# Tuning an antibody against a charged and greasy patch on an HxlR-type regulator

The target is a DNA-binding HxlR family transcriptional regulator from Crossiella. The site poses a mixed chemical problem. A loop of small residues (G31, G32, P33) offers little besides its backbone; R35, R74 and K75 are positively charged, and D91 is negatively charged. Between them lie greasy surfaces: W73, M77, I79 and V94. A binder must answer each with the right kind of side chain.

Target sequence: MGNRIDWLGIYRTTRQLHTEWSTAVLAALYGGPLRYMVLRRTMQDGDLAQGKILHDSVLNKTLQILLSEGLIWRKDMTIGMQSIVCYGLTDTAVDLIDRLNTAVPRASERVAR

The binder is an antibody Fv, numbered sequentially along each chain.

Starting VH and VL: VH: QVQLLESGGGLVQPGRSLRLSCAASGFTINHYIMHWVRQPPGKGLEWVSGSYGYDGTTVYADSVKGRFTISRDSAKNSLHLQMNSLRVEDTALYYCAKESETLVDGYYDPEGLYIWGQGTMVTVSS VL: AIRMTQSPSSLSASVGDRVTITCRASQSIDDKLNWYQQKPGKAPNLLIYAATFLQSGVPSRFSGSGSGTDFTLTISSLQPEDFATYYCQQYNKSPLTFGGGTKVEIK

Predicted structure:
Amino acid sequence: MGNRIDWLGIYRTTRQLHTEWSTAVLAALYGGPLRYMVLRRTMQDGDLAQGKILHDSVLNKTLQILLSEGLIWRKDMTIGMQSIVCYGLTDTAVDLIDRLNTAVPRASERVAR
Amino acid sequence: QVQLLESGGGLVQPGRSLRLSCAASGFTINHYIMHWVRQPPGKGLEWVSGSYGYDGTTVYADSVKGRFTISRDSAKNSLHLQMNSLRVEDTALYYCAKESETLVDGYYDPEGLYIWGQGTMVTVSS
Amino acid sequence: AIRMTQSPSSLSASVGDRVTITCRASQSIDDKLNWYQQKPGKAPNLLIYAATFLQSGVPSRFSGSGSGTDFTLTISSLQPEDFATYYCQQYNKSPLTFGGGTKVEIK
């Protein structure tokens, strides 16, 4: 009754997480919404960059994919004369990350051979 | 069950300070855009301040800029409003409110203040 | 700051009446307008977002229209639970601003 594996759902989820920078976007936004420039800096300075350079074109493409999949939201705002764009996680993304975190073996559970 | 619960209001003299708190339950406050809105007795609603992100993006109404500070406390899952140099015209019921994501044209976008607390009353008088 | 002018400031109506409340922005706010209902002693309740979209759980007798500077909230057939104060609010530009409110009373 509820034991059938949703293979299509698993496939879609794992595909979303295999893009080069998608996980880094989600990780950077997990602490709360960020403006574009702060998001970009956080991703570039984070461990998931692994020394690679984050280009704006790649970030923008990654953001568009995550927006279309309903994992992040975007809010445009004007403060004085300045236009600012903020990104944040949707409830769907928060729930996904929390579930995946319980499934990933913790470093303390790995045993050296 | 999603709730917001304000506290910290009271009667104070002009020029003094108060710190309001808004405890969130049923959701993690850090993920959302949060606001303070006030309503003087018998009058309309006035937006006070918004916290748009953890990157320090905060905005204020001109009437409170420089005197009020909005902040978050991750450990307590709460929003705060530090109110300094209080004036009689700051007398109001102060609400905490959460933006909710809504679907517009196939994308999620936070639009309206969907979740409100009950408010905490601040009275500034001599 | 963008001024929001709401009219009328109050009105009297009977159950079953069609009620129209207007909101005018001092400059274009595109469709970035919310409508709220507030009953005495209660927090505001979101009715309409993005000028025309009905919030989940709001009765279909409520509708919103307009864009740019002129906006309208309509209640097609007023019910006893609709006697309240209604506020428009723009979110196009900081600072966010509310209209002055429209009190809907029993005639």

The structures here are modelled, and every change in binding is a model's prediction, not a laboratory observation. Each variant was compared with the running best, which changed only when a variant surpassed it.

## 1. VH H31→E with VH Y54→N

In the starting design, H31 lay against the target's Y30 and V94, and its side chain hydrogen-bonded to the backbone of Y30. Y54 met the target's P33 through a backbone-to-backbone hydrogen bond. The edits put a negative charge at 31 and a smaller polar side chain at 54.

The modelled interface deteriorated sharply, and the starting design remained the running best. The variant could not be placed with confidence, so its new contacts are unknown. A charged glutamate probably suited greasy V94 less well than histidine, but the two edits were not separated.

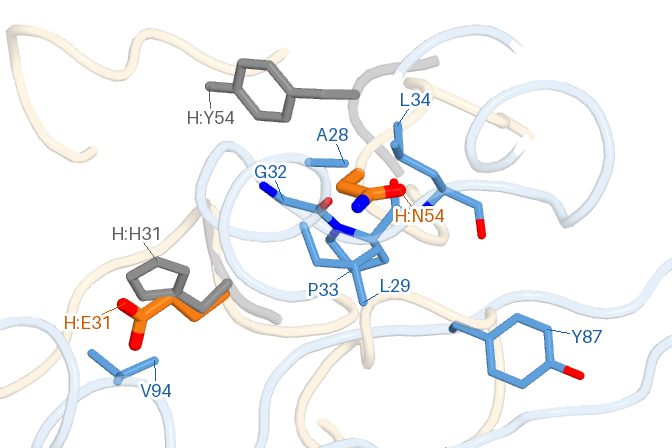
VH H31→E and Y54→N, with the variant laid onto the earlier pose: old side chains in gray, new ones in orange, and target residues including L29, P33 and V94 in blue. The close-ups each come from a single predicted structure, whose polar contacts are dashed; the text counts only contacts that most of the models share.

## 2. VH G53→S with VL N92→I

G53 only grazed the target's P33, and VL N92 only grazed T78. Serine added a small polar side chain at the first position; isoleucine brought a greasy one to the second.

The modelled interface held level, so neither edit was carried forward. S53 now rested against P33, while I92 touched T78 as lightly as asparagine had. The extra contact was probably too small to matter much.

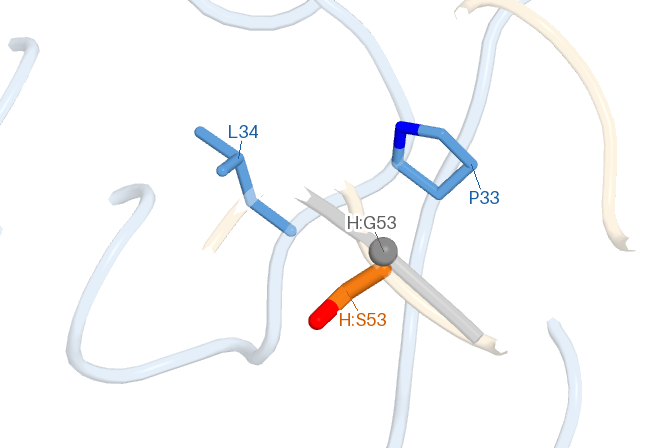
VH G53→S beside target residues P33 and L34.

## 3. VH Y108→Q with VL S94→I

Y108 covered the target's G70 and T90 with its aromatic ring. VL S94 held T78 by a hydrogen bond between the two backbones. The edits replaced the ring with a polar chain and the small serine with a bulkier, greasy residue.

This time the modelled interface deteriorated plainly, and the running best stood. No reliable placement emerged, so the new contacts cannot be read. Loss of the broad aromatic surface at 108 may have contributed, though the VL edit could also have done harm.

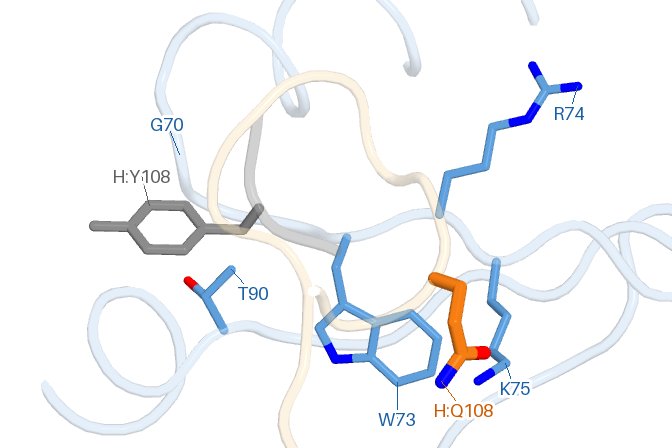
VH Y108→Q, with the variant laid onto the earlier pose, near target residues G70, W73 and T90.

## 4. VH N30→S with VH D55→G

N30 grazed the target's G31, G32 and P33. D55 did much more: it formed a salt bridge with R35, hydrogen-bonded to that residue's backbone, and lay against L34, R35 and V38. Serine shortened the first side chain; glycine removed the second altogether.

A sharp deterioration of the modelled interface followed, and both edits were dropped. The model gave no dependable position for the variant. Glycine cannot supply the negative charge that faced R35, which is a likely reason, although this pair alone could not exclude a part for N30→S.

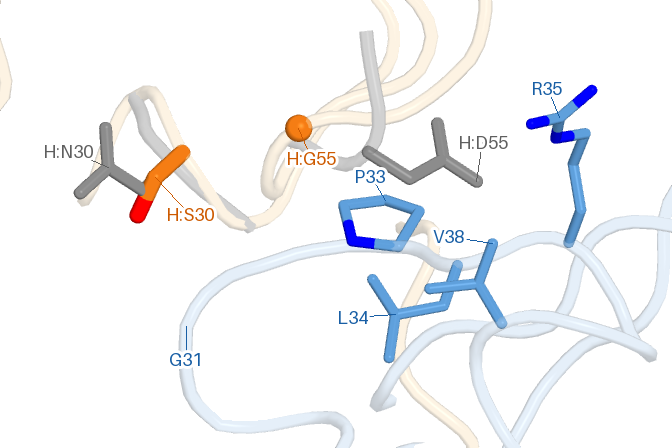
VH N30→S and D55→G, with the variant laid onto the earlier pose, near target residues G31, L34, R35 and V38.

## 5. VH Y52→E with VH Y107→F

Y52 lay against the target's M77. Y107 hydrogen-bonded to Q64 and rested on L67 and S68. Glutamate replaced an aromatic ring with a negative charge, while phenylalanine kept the ring at 107 but lost its hydroxyl.

The modelled interface again deteriorated sharply, leaving the running best unchanged. The variant's position was too uncertain to show new contacts. A charged side chain was probably a poor partner for greasy M77, but the lost hydroxyl at 107 may also have counted.

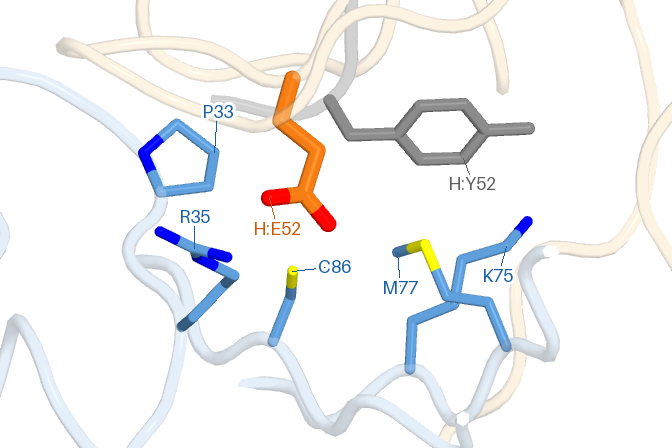
VH Y52→E, with the variant laid onto the earlier pose, near target residues K75 and M77.

## 6. VH Y54→S with VH D109→Q

Y54 still offered P33 its backbone hydrogen bond, and D109 grazed the target's W73, R74 and K75. Serine was much smaller than tyrosine; glutamine stayed polar but gave up the negative charge.

The modelled interface improved, and both edits entered the running best. S54 kept the backbone hydrogen bond with P33, and Q109 still grazed W73 and R74. These nearly unchanged contacts do not explain the gain, nor do they show which edit earned it.

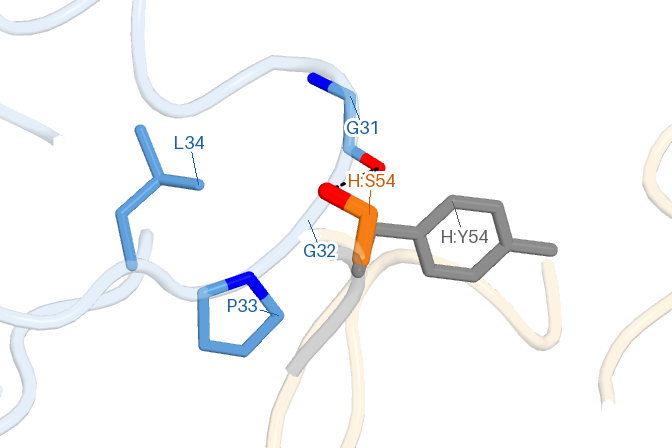
VH Y54→S beside target residues G31, G32 and P33.

## 7. VH I33→T with VH S54→T

I33 lay against the target's W73, and S54 shared its backbone hydrogen bond with P33. Threonine was introduced at both positions, smaller and more polar than isoleucine but slightly bulkier than serine.

The modelled interface deteriorated, so I33 and S54 stayed. T33 merely grazed P33, and T54 exchanged the backbone link to P33 for a side-chain hydrogen bond to the backbone of G31. The lost greasy contact with W73 is a plausible cause, though the change at 54 came with it.

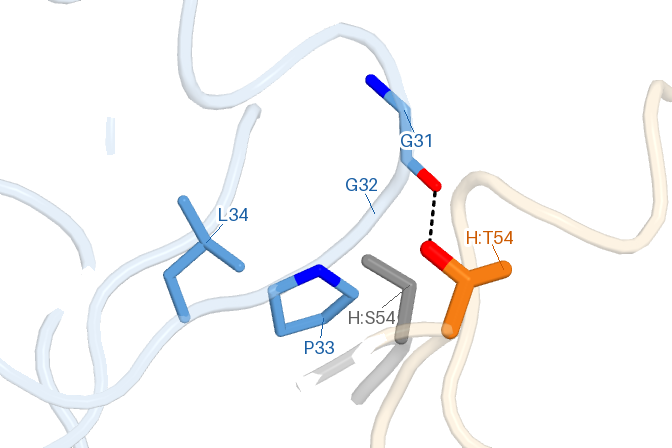
VH S54→T beside target residues G31, G32 and P33.

## 8. VH Y32→Q with VH G53→S

Y32 hydrogen-bonded to the target's D91 and lay against it, while G53 grazed P33. Glutamine kept a polar group at 32 without the ring, and serine returned at 53.

The modelled interface was essentially unchanged, and neither edit was kept. Q32 only grazed P33 and D91, but S53 rested on P33 and L34. Elsewhere, the side chains of N30 and S54 gained hydrogen bonds to the backbones of G31 and P33, and Y107 traded its hydrogen bond with Q64 for contact with R74. These gains and losses may have offset one another.

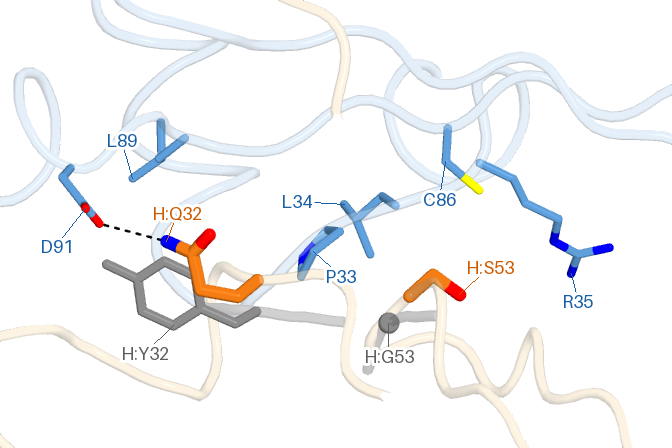
VH Y32→Q and G53→S near target residues P33, L34 and D91.

## 9. VH I29→F

I29 had no steady contact with the target. Phenylalanine replaced one greasy side chain with a larger, aromatic one.

The modelled interface improved, and F29 joined the running best. It did not touch the target either, but the side chain of neighboring N30 now hydrogen-bonded to the backbone of G31. With only one edit made, the predicted gain belongs to F29. Its effect was probably indirect, though the contacts do not show how it arose.

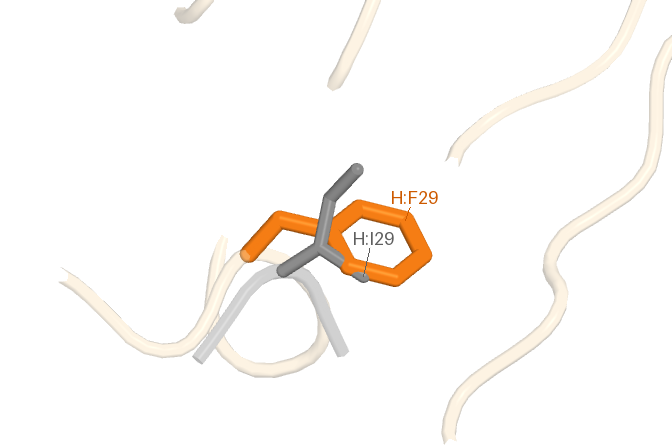
VH I29→F, with no target residue close enough to be drawn.

## 10. VH E101→H with VL N92→K

E101 lay against the target's T90 and D91 and hydrogen-bonded to the backbone of D91, yet its negative charge sat close to that residue's own. VL N92 grazed T78. The edits brought an aromatic histidine to 101 and a positively charged lysine to 92.

The modelled interface improved, and both edits were carried forward. H101 now hydrogen-bonded to W73 and lay against it; K92 still only grazed T78. The backbone of H31 also gained a hydrogen bond to W73, the side chain of S54 gained one to the backbone of P33, and VL S94 settled on I79. Relief from the like charges at D91 is a reasonable explanation, but K92 cannot be ruled out as a contributor.

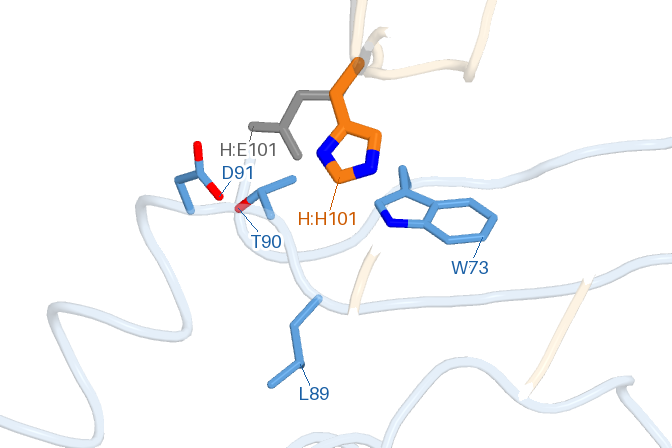
VH E101→H near target residues W73, T90 and D91.

## 11. VH S54→P with VH P110→R

S54's side chain hydrogen-bonded to the backbones of G31 and P33, its backbone paired with P33, and it rested on G32. P110 lay against the target's W73 and K75, with a backbone hydrogen bond to K75. Proline and arginine took their places.

The modelled interface deteriorated sharply, and the running best was retained. The whole pose shifted. P54 kept only its contact with G32, and R110 found no steady partner. L103 reached G70 and E111 formed a salt bridge with K75, but H31 and H101 lost their hydrogen bonds to W73, and D55 left V38. Placing positive arginine where P110 had met positive K75 was probably unfavorable; how much S54→P added is unknown.

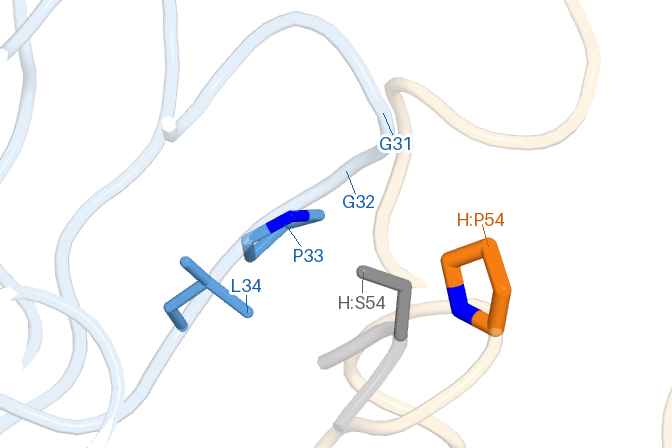
VH S54→P beside target residues G31, G32 and P33.

## 12. VH H101→P with VH E111→V

H101 both hydrogen-bonded to and rested on the target's W73, whereas E111 had no steady contact. Proline removed histidine's polar ring, and valine replaced a charge with a small greasy side chain.

The modelled interface stayed level, so neither edit was adopted. P101 still lay against W73 without the hydrogen bond, and V111 remained out of contact. The backbone link from H31 to W73 and the side-chain link from S54 to the backbone of P33 also disappeared. The contacts do not explain why these losses had so little predicted cost.

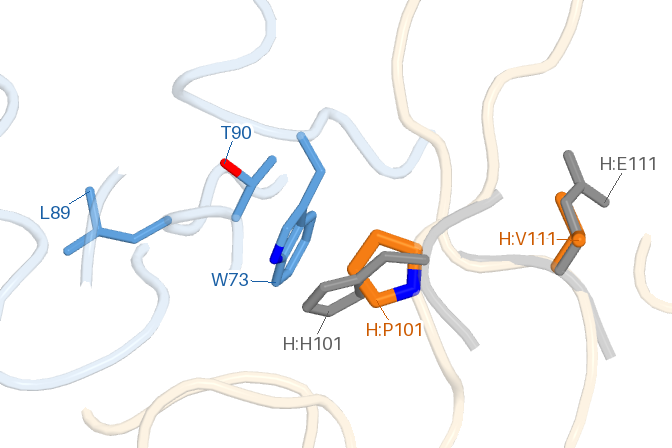
VH H101→P and E111→V near target residues W73, L89 and T90.

## 13. VL K93→R

VL K93 rested against the target's T78. Arginine preserved the positive charge on a different, larger end group.

There was no clear change in the modelled interface, and K93 stayed. R93 kept its place on T78 and added a side-chain hydrogen bond to the backbone of G80. Retaining the charge probably made this a mild exchange, and the added bond brought no clear predicted benefit.

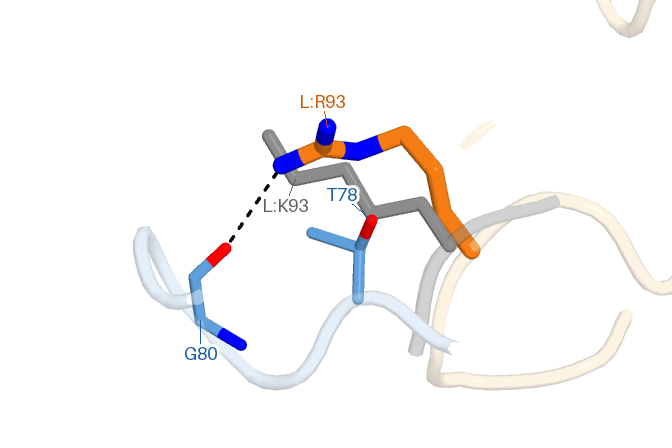
VL K93→R near target residues T78 and G80.

## 14. VH G53→S with VH H101→P

G53 grazed the target's P33, while H101 hydrogen-bonded to W73 and lay against it. Both edits had appeared before, but not together.

The modelled interface deteriorated, and the running best kept G53 and H101. S53 rested on P33 and L34, and P101 still lay against W73 without its hydrogen bond. H31 lost its backbone link to W73, and VL S94 lost contact with I79. Since each edit had held level in other company, the contacts do not settle why this pairing fared worse.

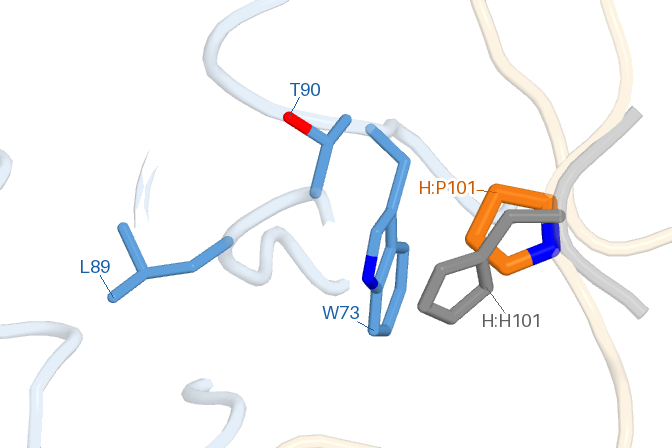
VH H101→P near target residues W73, L89 and T90.

## 15. VH N30→S

N30's side chain hydrogen-bonded to the backbone of the target's G31. Serine was also polar, but shorter.

The modelled interface held level, and N30 remained. S30 only grazed G31, G32 and P33, so that hydrogen bond seemed to carry little predicted weight. This also makes D55→G the likelier source of the harm when the two edits were paired, although the surrounding design had since changed.

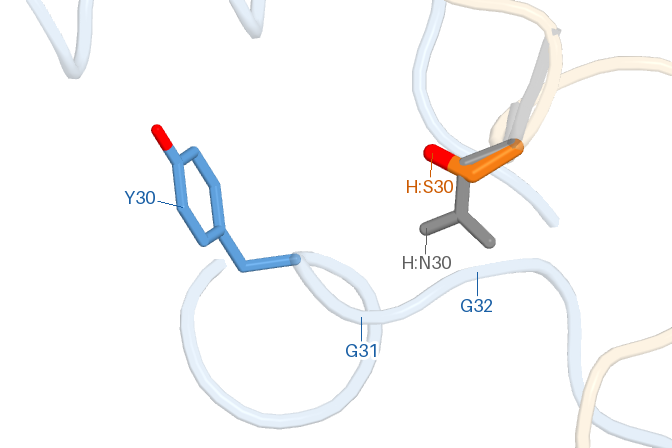
VH N30→S beside target residues Y30, G31 and G32.

## The final design

The overall best was the starting design with I29→F, Y54→S, E101→H and D109→Q in VH and N92→K in VL. Its modelled interface was far better than the starting one.

Final VH and VL: VH: QVQLLESGGGLVQPGRSLRLSCAASGFTFNHYIMHWVRQPPGKGLEWVSGSYGSDGTTVYADSVKGRFTISRDSAKNSLHLQMNSLRVEDTALYYCAKESHTLVDGYYQPEGLYIWGQGTMVTVSS VL: AIRMTQSPSSLSASVGDRVTITCRASQSIDDKLNWYQQKPGKAPNLLIYAATFLQSGVPSRFSGSGSGTDFTLTISSLQPEDFATYYCQQYKKSPLTFGGGTKVEIK

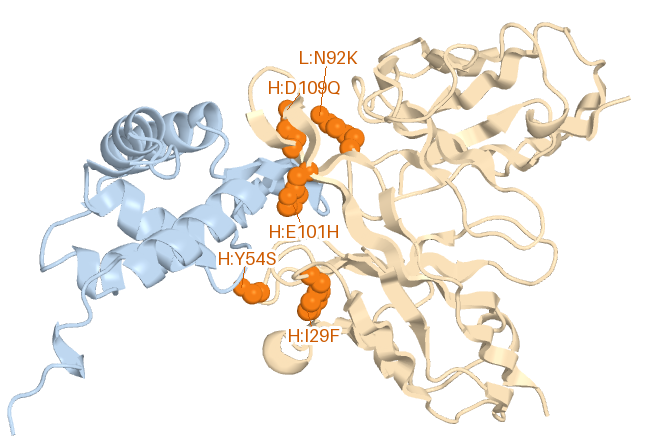
The whole final complex, with the target in pale blue, the binder in pale orange, and side chains that differ from the start as orange spheres.

## What this target wants from a binder

The predictions favored a negative charge at VH 55, where D55 met R35; its loss was the likeliest cause of one sharp decline. They also favored a greasy side chain at VH 33 against W73 and aromatic ones at VH 52 and 108, near M77 and around G70 and T90. Replacements there fared worse, though always alongside a second edit.

Beside the G31–P33 loop, small, polar serine at VH 54 appeared in the improved design, while asparagine, threonine and proline appeared only in declining pairs. At VH 101, histidine was favored over glutamate, whose charge sat near D91; proline gave mixed results. VH 29 preferred phenylalanine without touching the target, a reminder that residues behind the interface can matter.

VH 30 and VL 93 tolerated similar replacements. Serine at VH 53 never helped, despite its added contacts. The choices to avoid, with the caution that paired edits demand, are glutamate at VH 31 or 52 and arginine at VH 110 near K75. More contacts did not reliably mean stronger predicted binding; matching charge, size and greasiness to each part of the site was the better guide.